# Reshaping a nanobody against a DUF6876 protein

The surface this nanobody covered was a patch of loops, with a few strand residues and a little helix, on a DUF6876 domain-containing protein from Methylotenera sp. Every structure and binding outcome here came from computation, not measurement.

Target sequence: MTLQEDLKQFTGTEHWHPFWLGTMHYTDGVKHFANTAGAYWFLDIVGTEVAELQADNPFISVELTVKDMKANIKATDGNGNTLWTRYIEFTDCPDGVYSFYLIDKVFLLTSEY

Starting nanobody: QVQLVESGGGLVQAGGSLRLACIASGRTSRLFSMAWFRQAPGKEREFVAAIYSNSGTTYYGESVKGRFTISRDNAKNTVYLQMNRLKPEDTAVYFCAARRLPKKDVYSEGNYDFWGQGTQVTVSS

Co-folded model of the target and the binder:
């Protein structure tokens, strides 16, 4: 079973987990992803770089694409317009495409929406 | 886990005003939004208004837009519905609802996790 398949089991959350800078909260599913994939660096990037876009963009879609230990992060609005991107030169995160929303400062898996 | 208790309902003459309150209690960790729905006798439950906890963004049903105002006091875990220029067709049981996460829309009752028992509003002509 892939990490992507595991994440689909998260359809809601019991807790809101505060990001350490207070710029957002994240769900149980996002926390599970960060723990399992060793991807708290990704939450750091979202909480610092993407979260500030929320003021002008109430709905943000975030996609993390990982292949061969390299990653791309892409943030789009609800209309498909690219807001922000970042290339990551090295990561231990498993290969895959991981999809999230950042809505009203809550970071959640698309399966929790 | 989360209990919602409505208050402020009653009998009022057409053209009058009422203010409903909904107090959230119990295990009141974070709630993404709170809303009001209403149900008249023999009718389906209808969306009235919603408010987001962080931004305070509001949404209104078309039949109440301009007459009703939803607001919140996060310190008291309370949401209010100010109802002005009331009409007999506003007569209904008004329900408070809350949800823990955003969902596809604010209008569908199936998208809300917690519900109050309701408070009766009766508008006489």
């Amino acid at each position: 079973m892939t990490l992507q398949e595991d994440l689909k089991q998260f359809t809601g959350t019991e807790h809101w987990h505060p990001f350490w800078l207070g710029t957002m909260h994240y769900t149980d599913g996002v926390k599970h992803f960060a723990n399992t994939a060793g991807a708290y660096w990704f939450l750091d990037i979202v909480g610092t770089e993407v979260a500030e876009l929320q003021a002008d963009n109430p709905f943000i879609s975030v996609e993390l694409t990982v292949k061969d230990m390299k990653a791309n992060i892409k943030a789009t609005d609800g209309n498909g317009n690219t807001l922000w991107t970042r290339y990551i030169e090295f990561t231990d995160c498993p290969d895959g495409v991981y999809s999230f929303y950042l809505i009203d400062k809550v970071f959640l898996l698309t399966s929790e929406y | 886990q989360v209990q919602l208790v409505e208050s402020g309902g009653g009998l009022v003459q057409a053209g009058g005003s009422l203010r409903l309150a909904c107090i959230a209690s119990g295990r009141t960790s974070r709630l993404f939004s709170m809303a009001w729905f209403r149900q008249a006798p023999g009718k389906e439950r209808e969306f009235v208004a919603a408010i987001y906890s962080n931004s305070g963004t509001t949404y209104y049903g078309e039949s109440v837009k301009g007459r009703f105002t939803i607001s919140r006091d996060n310190a008291k875990n309370t949401v209010y519905l100010q109802m002005n220029r009331l009409k007999p067709e506003d007569t209904a049981v008004y329900f408070c609802a809350a949800r823990r996460l955003p969902k596809k829309d604010v209008y569908s009752e199936g998208n809300y996790d917690f519900w109050g028992q309701g408070t009766q509003v009766t508008v006489s002509s």

Residues are numbered sequentially along each chain, without an antibody numbering scheme. At the start, CDR1 lay against target W16, CDR2 gathered around target D104, and CDR3 stretched from target T13 to Y113. Each variant was built on the current lead and compared with it.

## 1. F32G

Once F32G was introduced in CDR1, the nanobody became a much tighter predicted binder. F32 had rested against target W16, I103, D104 and V106, whereas glycine only grazed W16 and D104.

The neighbors adjusted: binder N54 and P102 gained packing against target D104, and binder L101 traded target G12 for E112. Binder P102 lost target L108, and binder K103 lost its hydrogen bond to the target E112 backbone. Perhaps the bulky ring had kept the loops from settling. This became the current lead.

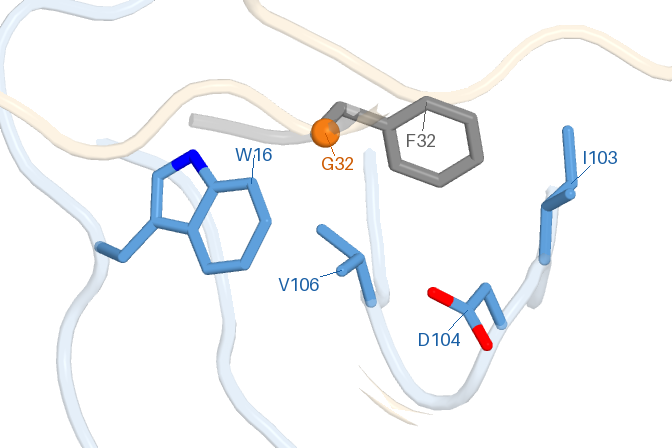
F32G beside target W16, I103, D104 and V106, with the old side chain gray, the new one orange and target residues blue. Here and below, any dashes link polar atoms that lie close in one sampled model; the text counts only contacts that most of the models share.

## 2. S53Y and K104R

With S53Y in CDR2 and K104R in CDR3, the nanobody was expected to bind more avidly than the current lead. S53 had hardly reached the target, but tyrosine packed against target W16 and made a backbone hydrogen bond to target D104. Arginine kept lysine's contacts with target F59 and Y113 and added a hydrogen bond to target N79. Either could have helped, and both were carried forward.

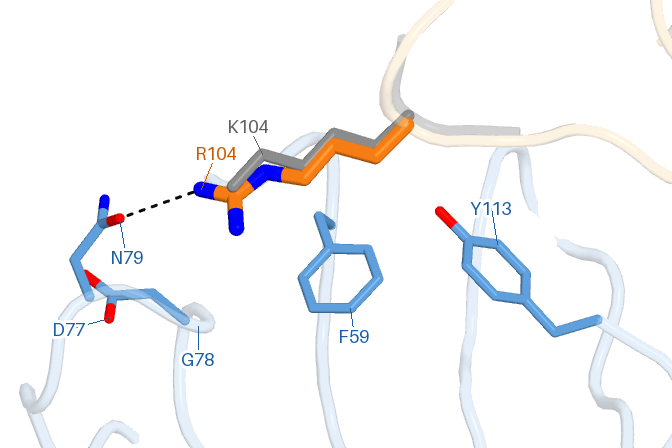
K104R with target F59, D77, G78, N79 and Y113.

## 3. Y52L and R104D

When Y52L and R104D were introduced, the predicted verdict was impaired binding. Leucine in CDR2 still touched target D104, as tyrosine had. Aspartate kept contact with target F59 and Y113 but lost the bond to N79. A short, negative side chain may be a poor fit near target D77, though the two mutations could not be separated. Neither was kept.

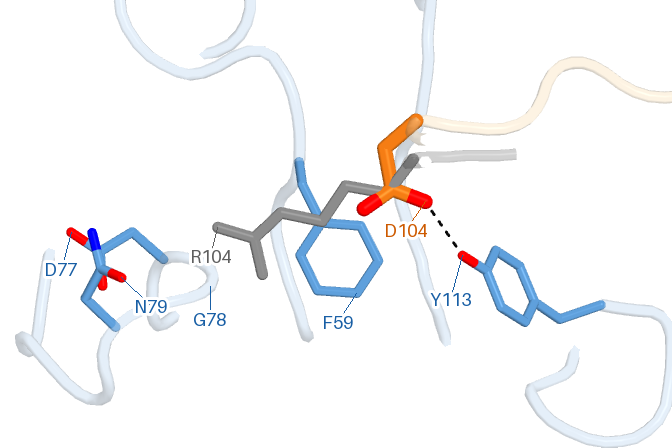
R104D with target F59, D77, G78, N79 and Y113.

## 4. L101T and P102G

With L101T and P102G in CDR3, the nanobody ranked far below the current lead in predicted binding. L101 had covered target T13, T27 and E112, and P102 had covered target I103, D104 and V106. The variant could not be placed reliably, so its contacts were unknown. Removing nonpolar bulk while loosening the backbone plausibly undermined the loop. The lead stood.

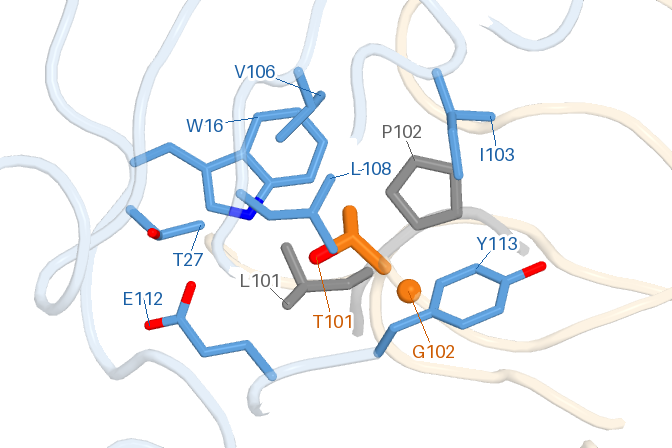
L101T and P102G, laid onto the earlier design's pose, with target W16, T27, I103, V106, L108, E112 and Y113.

## 5. R30Y and Y52F

Once R30Y and Y52F were introduced, the nanobody was predicted to be neither tighter nor weaker. Y30 in CDR1 kept arginine's packing against target W16 and added H25, while binder L101 also reached W16. F52 lay against target D104 without needing tyrosine's hydroxyl. The added contacts brought no net gain, and the pair was dropped.

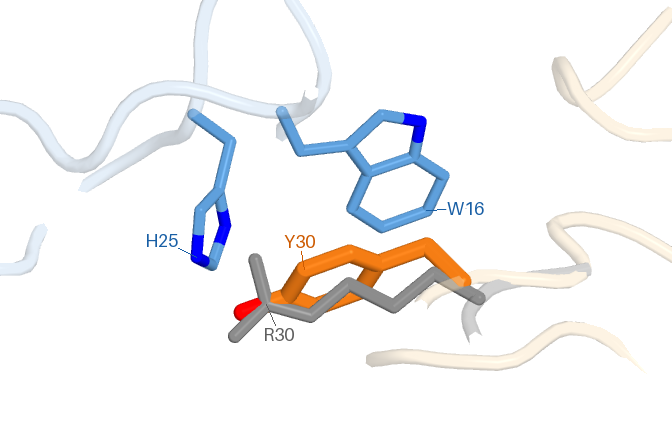
R30Y with target W16 and H25.

## 6. R30P

The nanobody with R30P was expected to bind more avidly than the current lead. Both residues packed against target W16, so the contacts did not explain the gain. Proline restricts the backbone and may have held CDR1 in a favorable shape. R30P joined the lead.

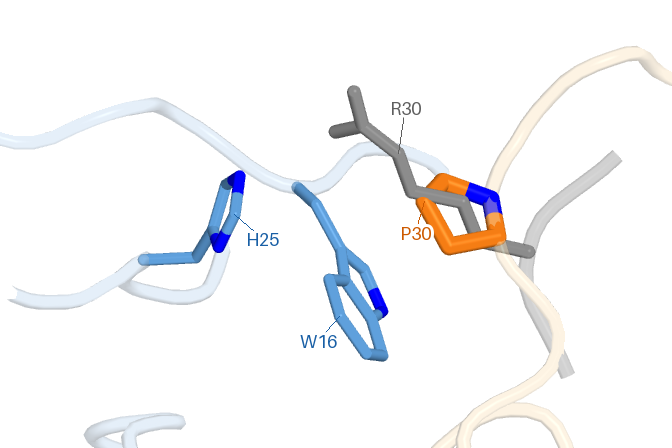
R30P with target W16 and H25.

## 7. N54V and P102A

When N54V and P102A were introduced, the predicted verdict was severe impairment. N54 in CDR2 had hydrogen-bonded to target D104 through both backbone and side chain, and P102 had packed against target I103, D104 and V106. No trustworthy pose emerged. Valine cannot form side-chain hydrogen bonds and alanine lacks proline's rigidity, so either could have been responsible. Both were discarded.

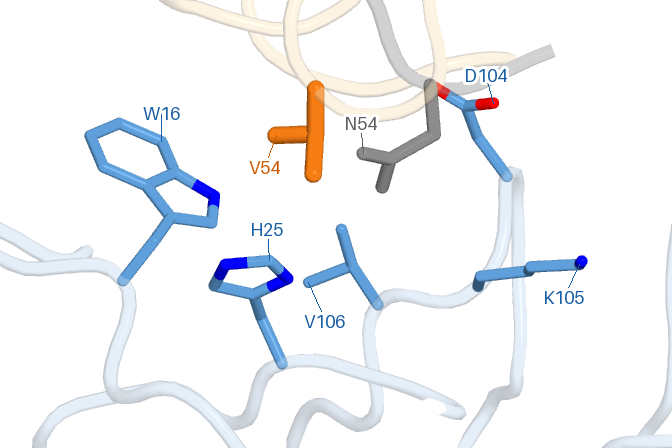
N54V with target W16, H25, D104, K105 and V106.

## 8. K103M

With K103M in CDR3, the nanobody fell far below the current lead in predicted binding. Lysine had lain against target Y113, but methionine met target W16 in a different binding pose. Lysine's charged tip may have helped orient the loop, since methionine is similar in length but neutral. Lysine stayed.

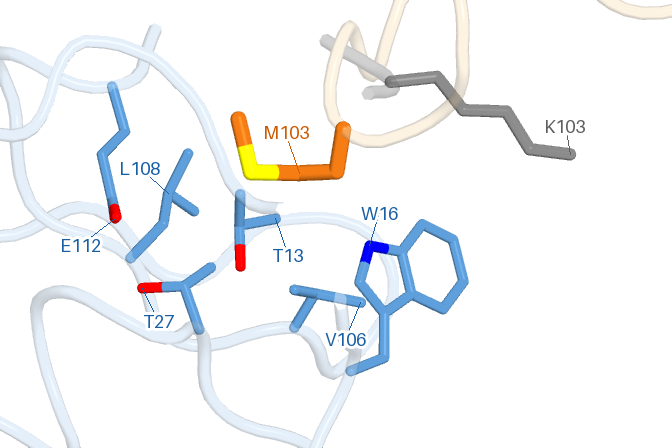
K103M with target T13, W16, T27, V106, L108 and E112, the old binder laid onto the new pose.

## 9. L101F

Once L101F was introduced, the nanobody became a much weaker predicted binder. Phenylalanine retained leucine's contacts with target T13, W16, T27, L108 and E112, and added G12 and V106. Touching more residues did not mean fitting better, and the broad ring probably crowded this site. The lead was unchanged.

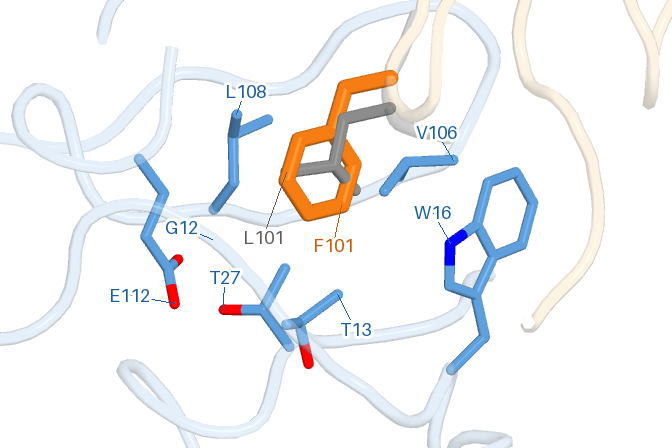
L101F with target G12, T13, W16, T27, V106, L108 and E112.

## 10. P30F

The nanobody with P30F was expected to bind less avidly than the current lead. Phenylalanine packed against target W16 just as proline had. An aromatic partner for the tryptophan apparently could not make up for losing proline's backbone constraint, and the mutation was dropped.

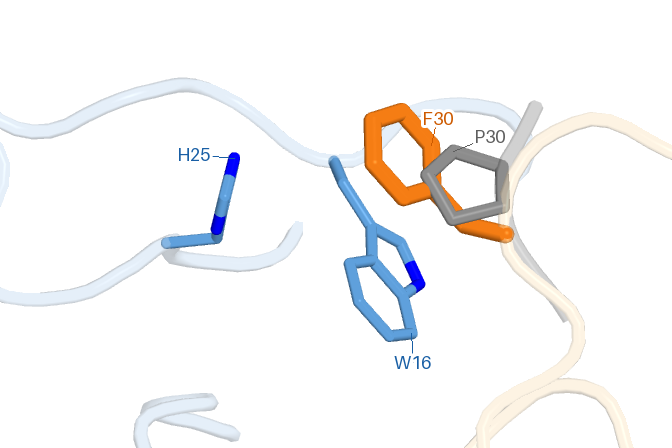
P30F with target W16 and H25.

## 11. P30F and R104L

When P30F was paired with R104L, the predicted verdict was severe impairment. F30 again met target W16. Leucine kept the packing against target F59 and the backbone bond to Y113, but the N79 bond vanished and the pose shifted. Since P30F alone had cost less, losing arginine's long, polar side chain probably added to the damage. Neither was retained.

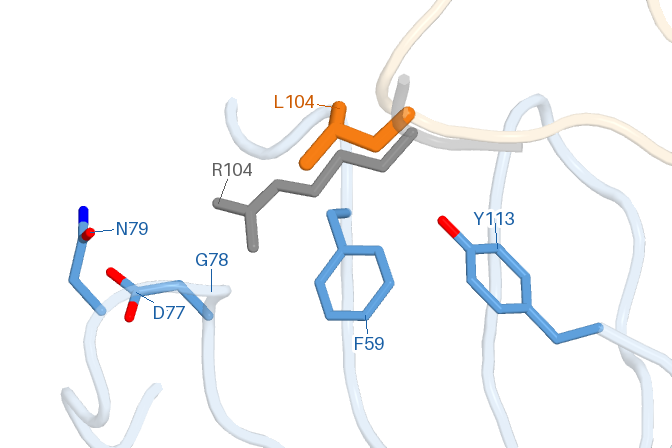
R104L with target F59, D77, G78, N79 and Y113.

## 12. P30R and N54L

With P30R and N54L, the nanobody ranked below the current lead in predicted binding. R30 still touched target W16. L54 spread across target W16, H25, D104 and K105 and kept its backbone bond to D104, but lost asparagine's side-chain bond. Undoing R30P could account for the decline by itself, leaving leucine's effect unclear. The lead held.

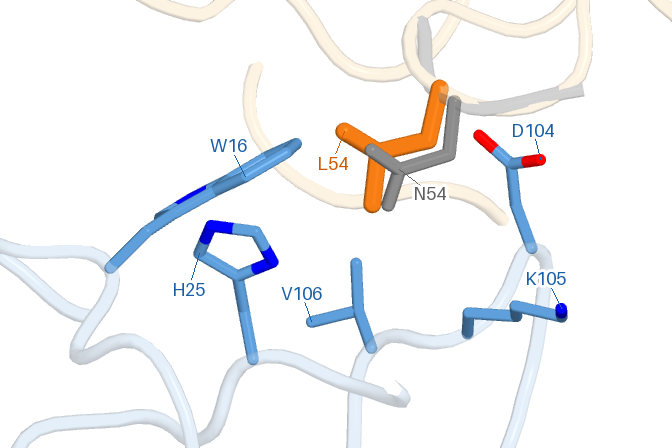
N54L with target W16, H25, D104, K105 and V106.

## 13. L101I

Once L101I was introduced, predicted binding was neither tighter nor weaker. Isoleucine exchanged target W16 for G12 and kept leucine's other partners. Binder R100 gained contact with target E14, while binder R104 lost its bond to target N79. The site seemed to accept either aliphatic side chain of this size, and leucine remained.

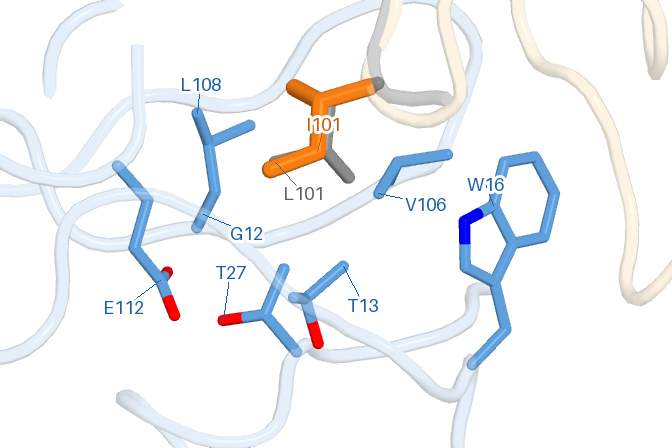
L101I with target G12, T13, W16, T27, V106, L108 and E112.

## 14. Y53F

The nanobody with Y53F was expected to bind less avidly than the current lead. The packing against target W16 and the backbone bond to target D104 both survived. Tyrosine's hydroxyl evidently mattered, although the contacts did not show why. Y53 stayed.

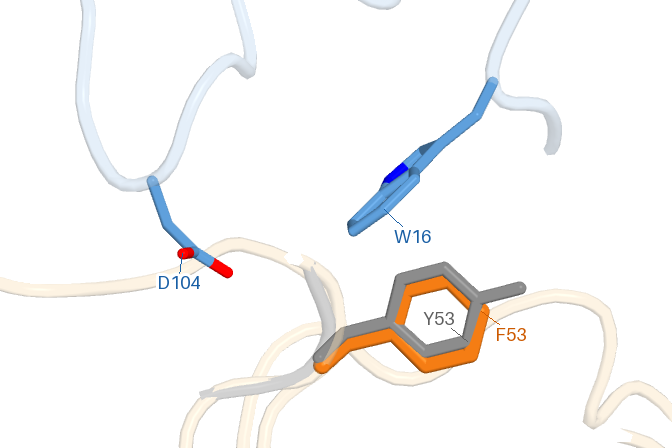
Y53F with target W16 and D104.

## 15. Y52L and Y53S

When Y52L and Y53S were introduced, the predicted verdict was a large impairment. L52 still touched target D104, and S53 kept the W16 contact and the backbone bond to D104. The partners were the same, but two smaller side chains probably covered them less fully. The blame could not be divided, and both were dropped.

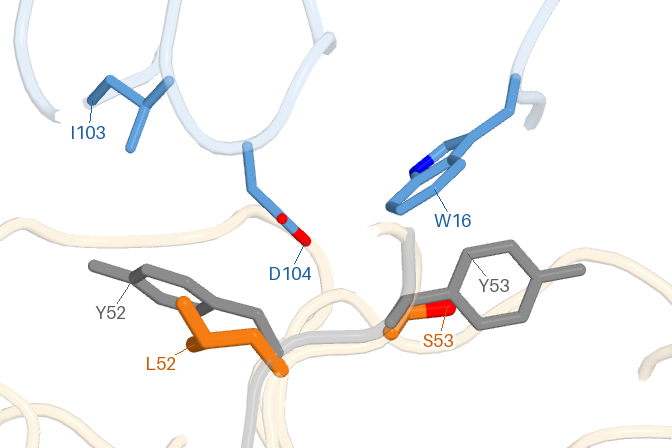
Y53S and Y52L with target W16, I103 and D104.

## 16. P30I

With P30I, the nanobody ranked below the current lead in predicted binding. Isoleucine also packed against target W16, which again suggested that proline offered backbone shape beyond simple nonpolar contact. Proline was kept.

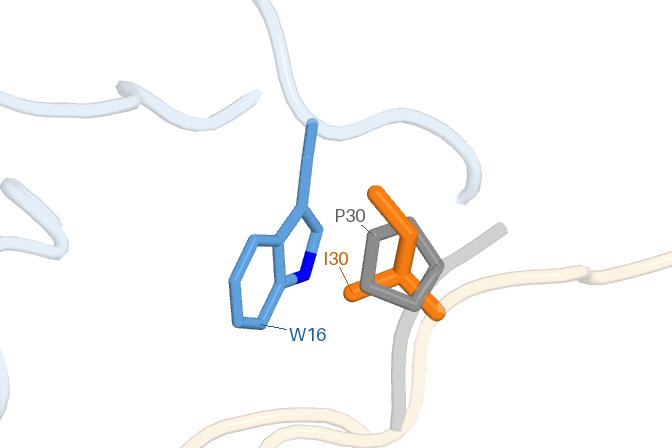
P30I with target W16.

## 17. Y53Q

Once Y53Q was introduced, the nanobody became a weaker predicted binder. Glutamine preserved the contact with target W16 and the backbone bond to target D104. Taken with Y53F, this suggested that the position preferred a ring and a polar tip together. The lead kept tyrosine.

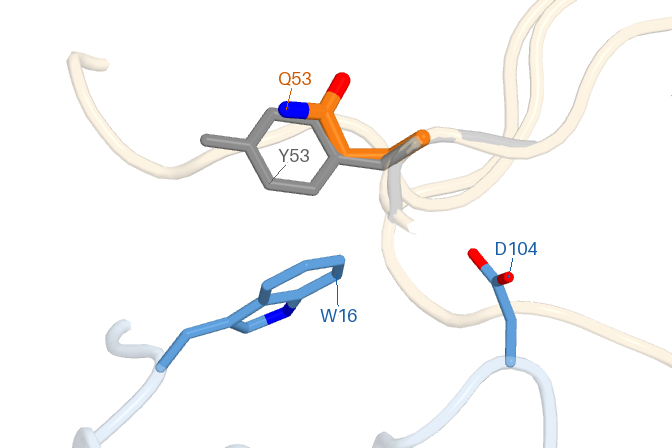
Y53Q with target W16 and D104.

## 18. R27K

The nanobody with R27K in CDR1 was expected to bind about as avidly as the current lead. Arginine had formed a salt bridge with target E14, whereas lysine made no lasting contact. That bridge apparently contributed little, as is common for charge pairs exposed to water. The mutation was not adopted.

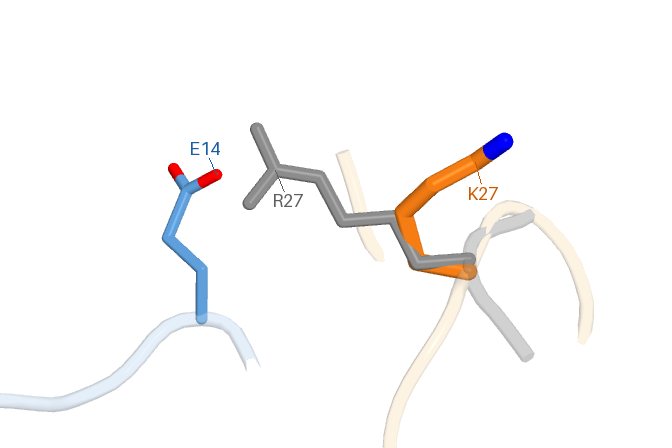
R27K with target E14.

## What this target wants

The best design was variant 6, carrying R30P, F32G, S53Y and K104R. Its interface was modelled with confidence, and its predicted binding was far better than the starting nanobody's.

Final sequence: QVQLVESGGGLVQAGGSLRLACIASGRTSPLGSMAWFRQAPGKEREFVAAIYYNSGTTYYGESVKGRFTISRDNAKNTVYLQMNRLKPEDTAVYFCAARRLPKRDVYSEGNYDFWGQGTQVTVSS

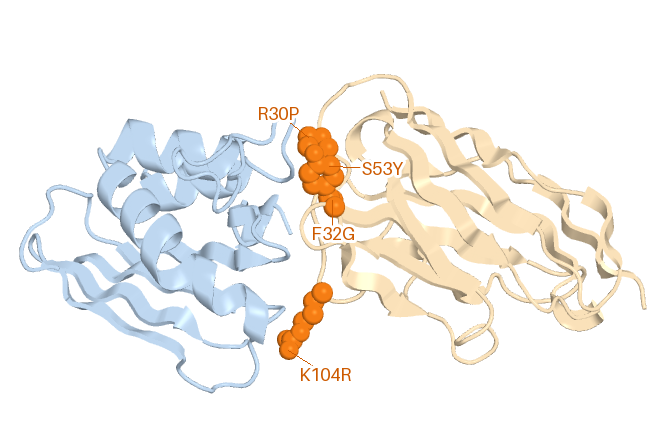
The final complex, with the target pale blue, the binder pale orange and side chains that differ from the start shown as orange spheres.

Around target W16, the predictions favored proline at binder position 30, tyrosine at 53, and glycine over phenylalanine at 32. Target D104 was held by hydrogen bonds from binder residues 53 to 55, with an aromatic ring at 52 alongside.

In CDR3, they favored leucine or isoleucine at 101, lysine at 103 against target Y113, and arginine at 104 near target F59 and N79. Binder P102, against target I103, D104 and V106, looked worth preserving, though it was only ever changed alongside another residue.

The predictions argued against phenylalanine at binder positions 32 and 101, removing the positive charges at 103 and 104, and shrinking both CDR2 tyrosines. Throughout, they rewarded side-chain fit and probably loop shape more than extra contacts.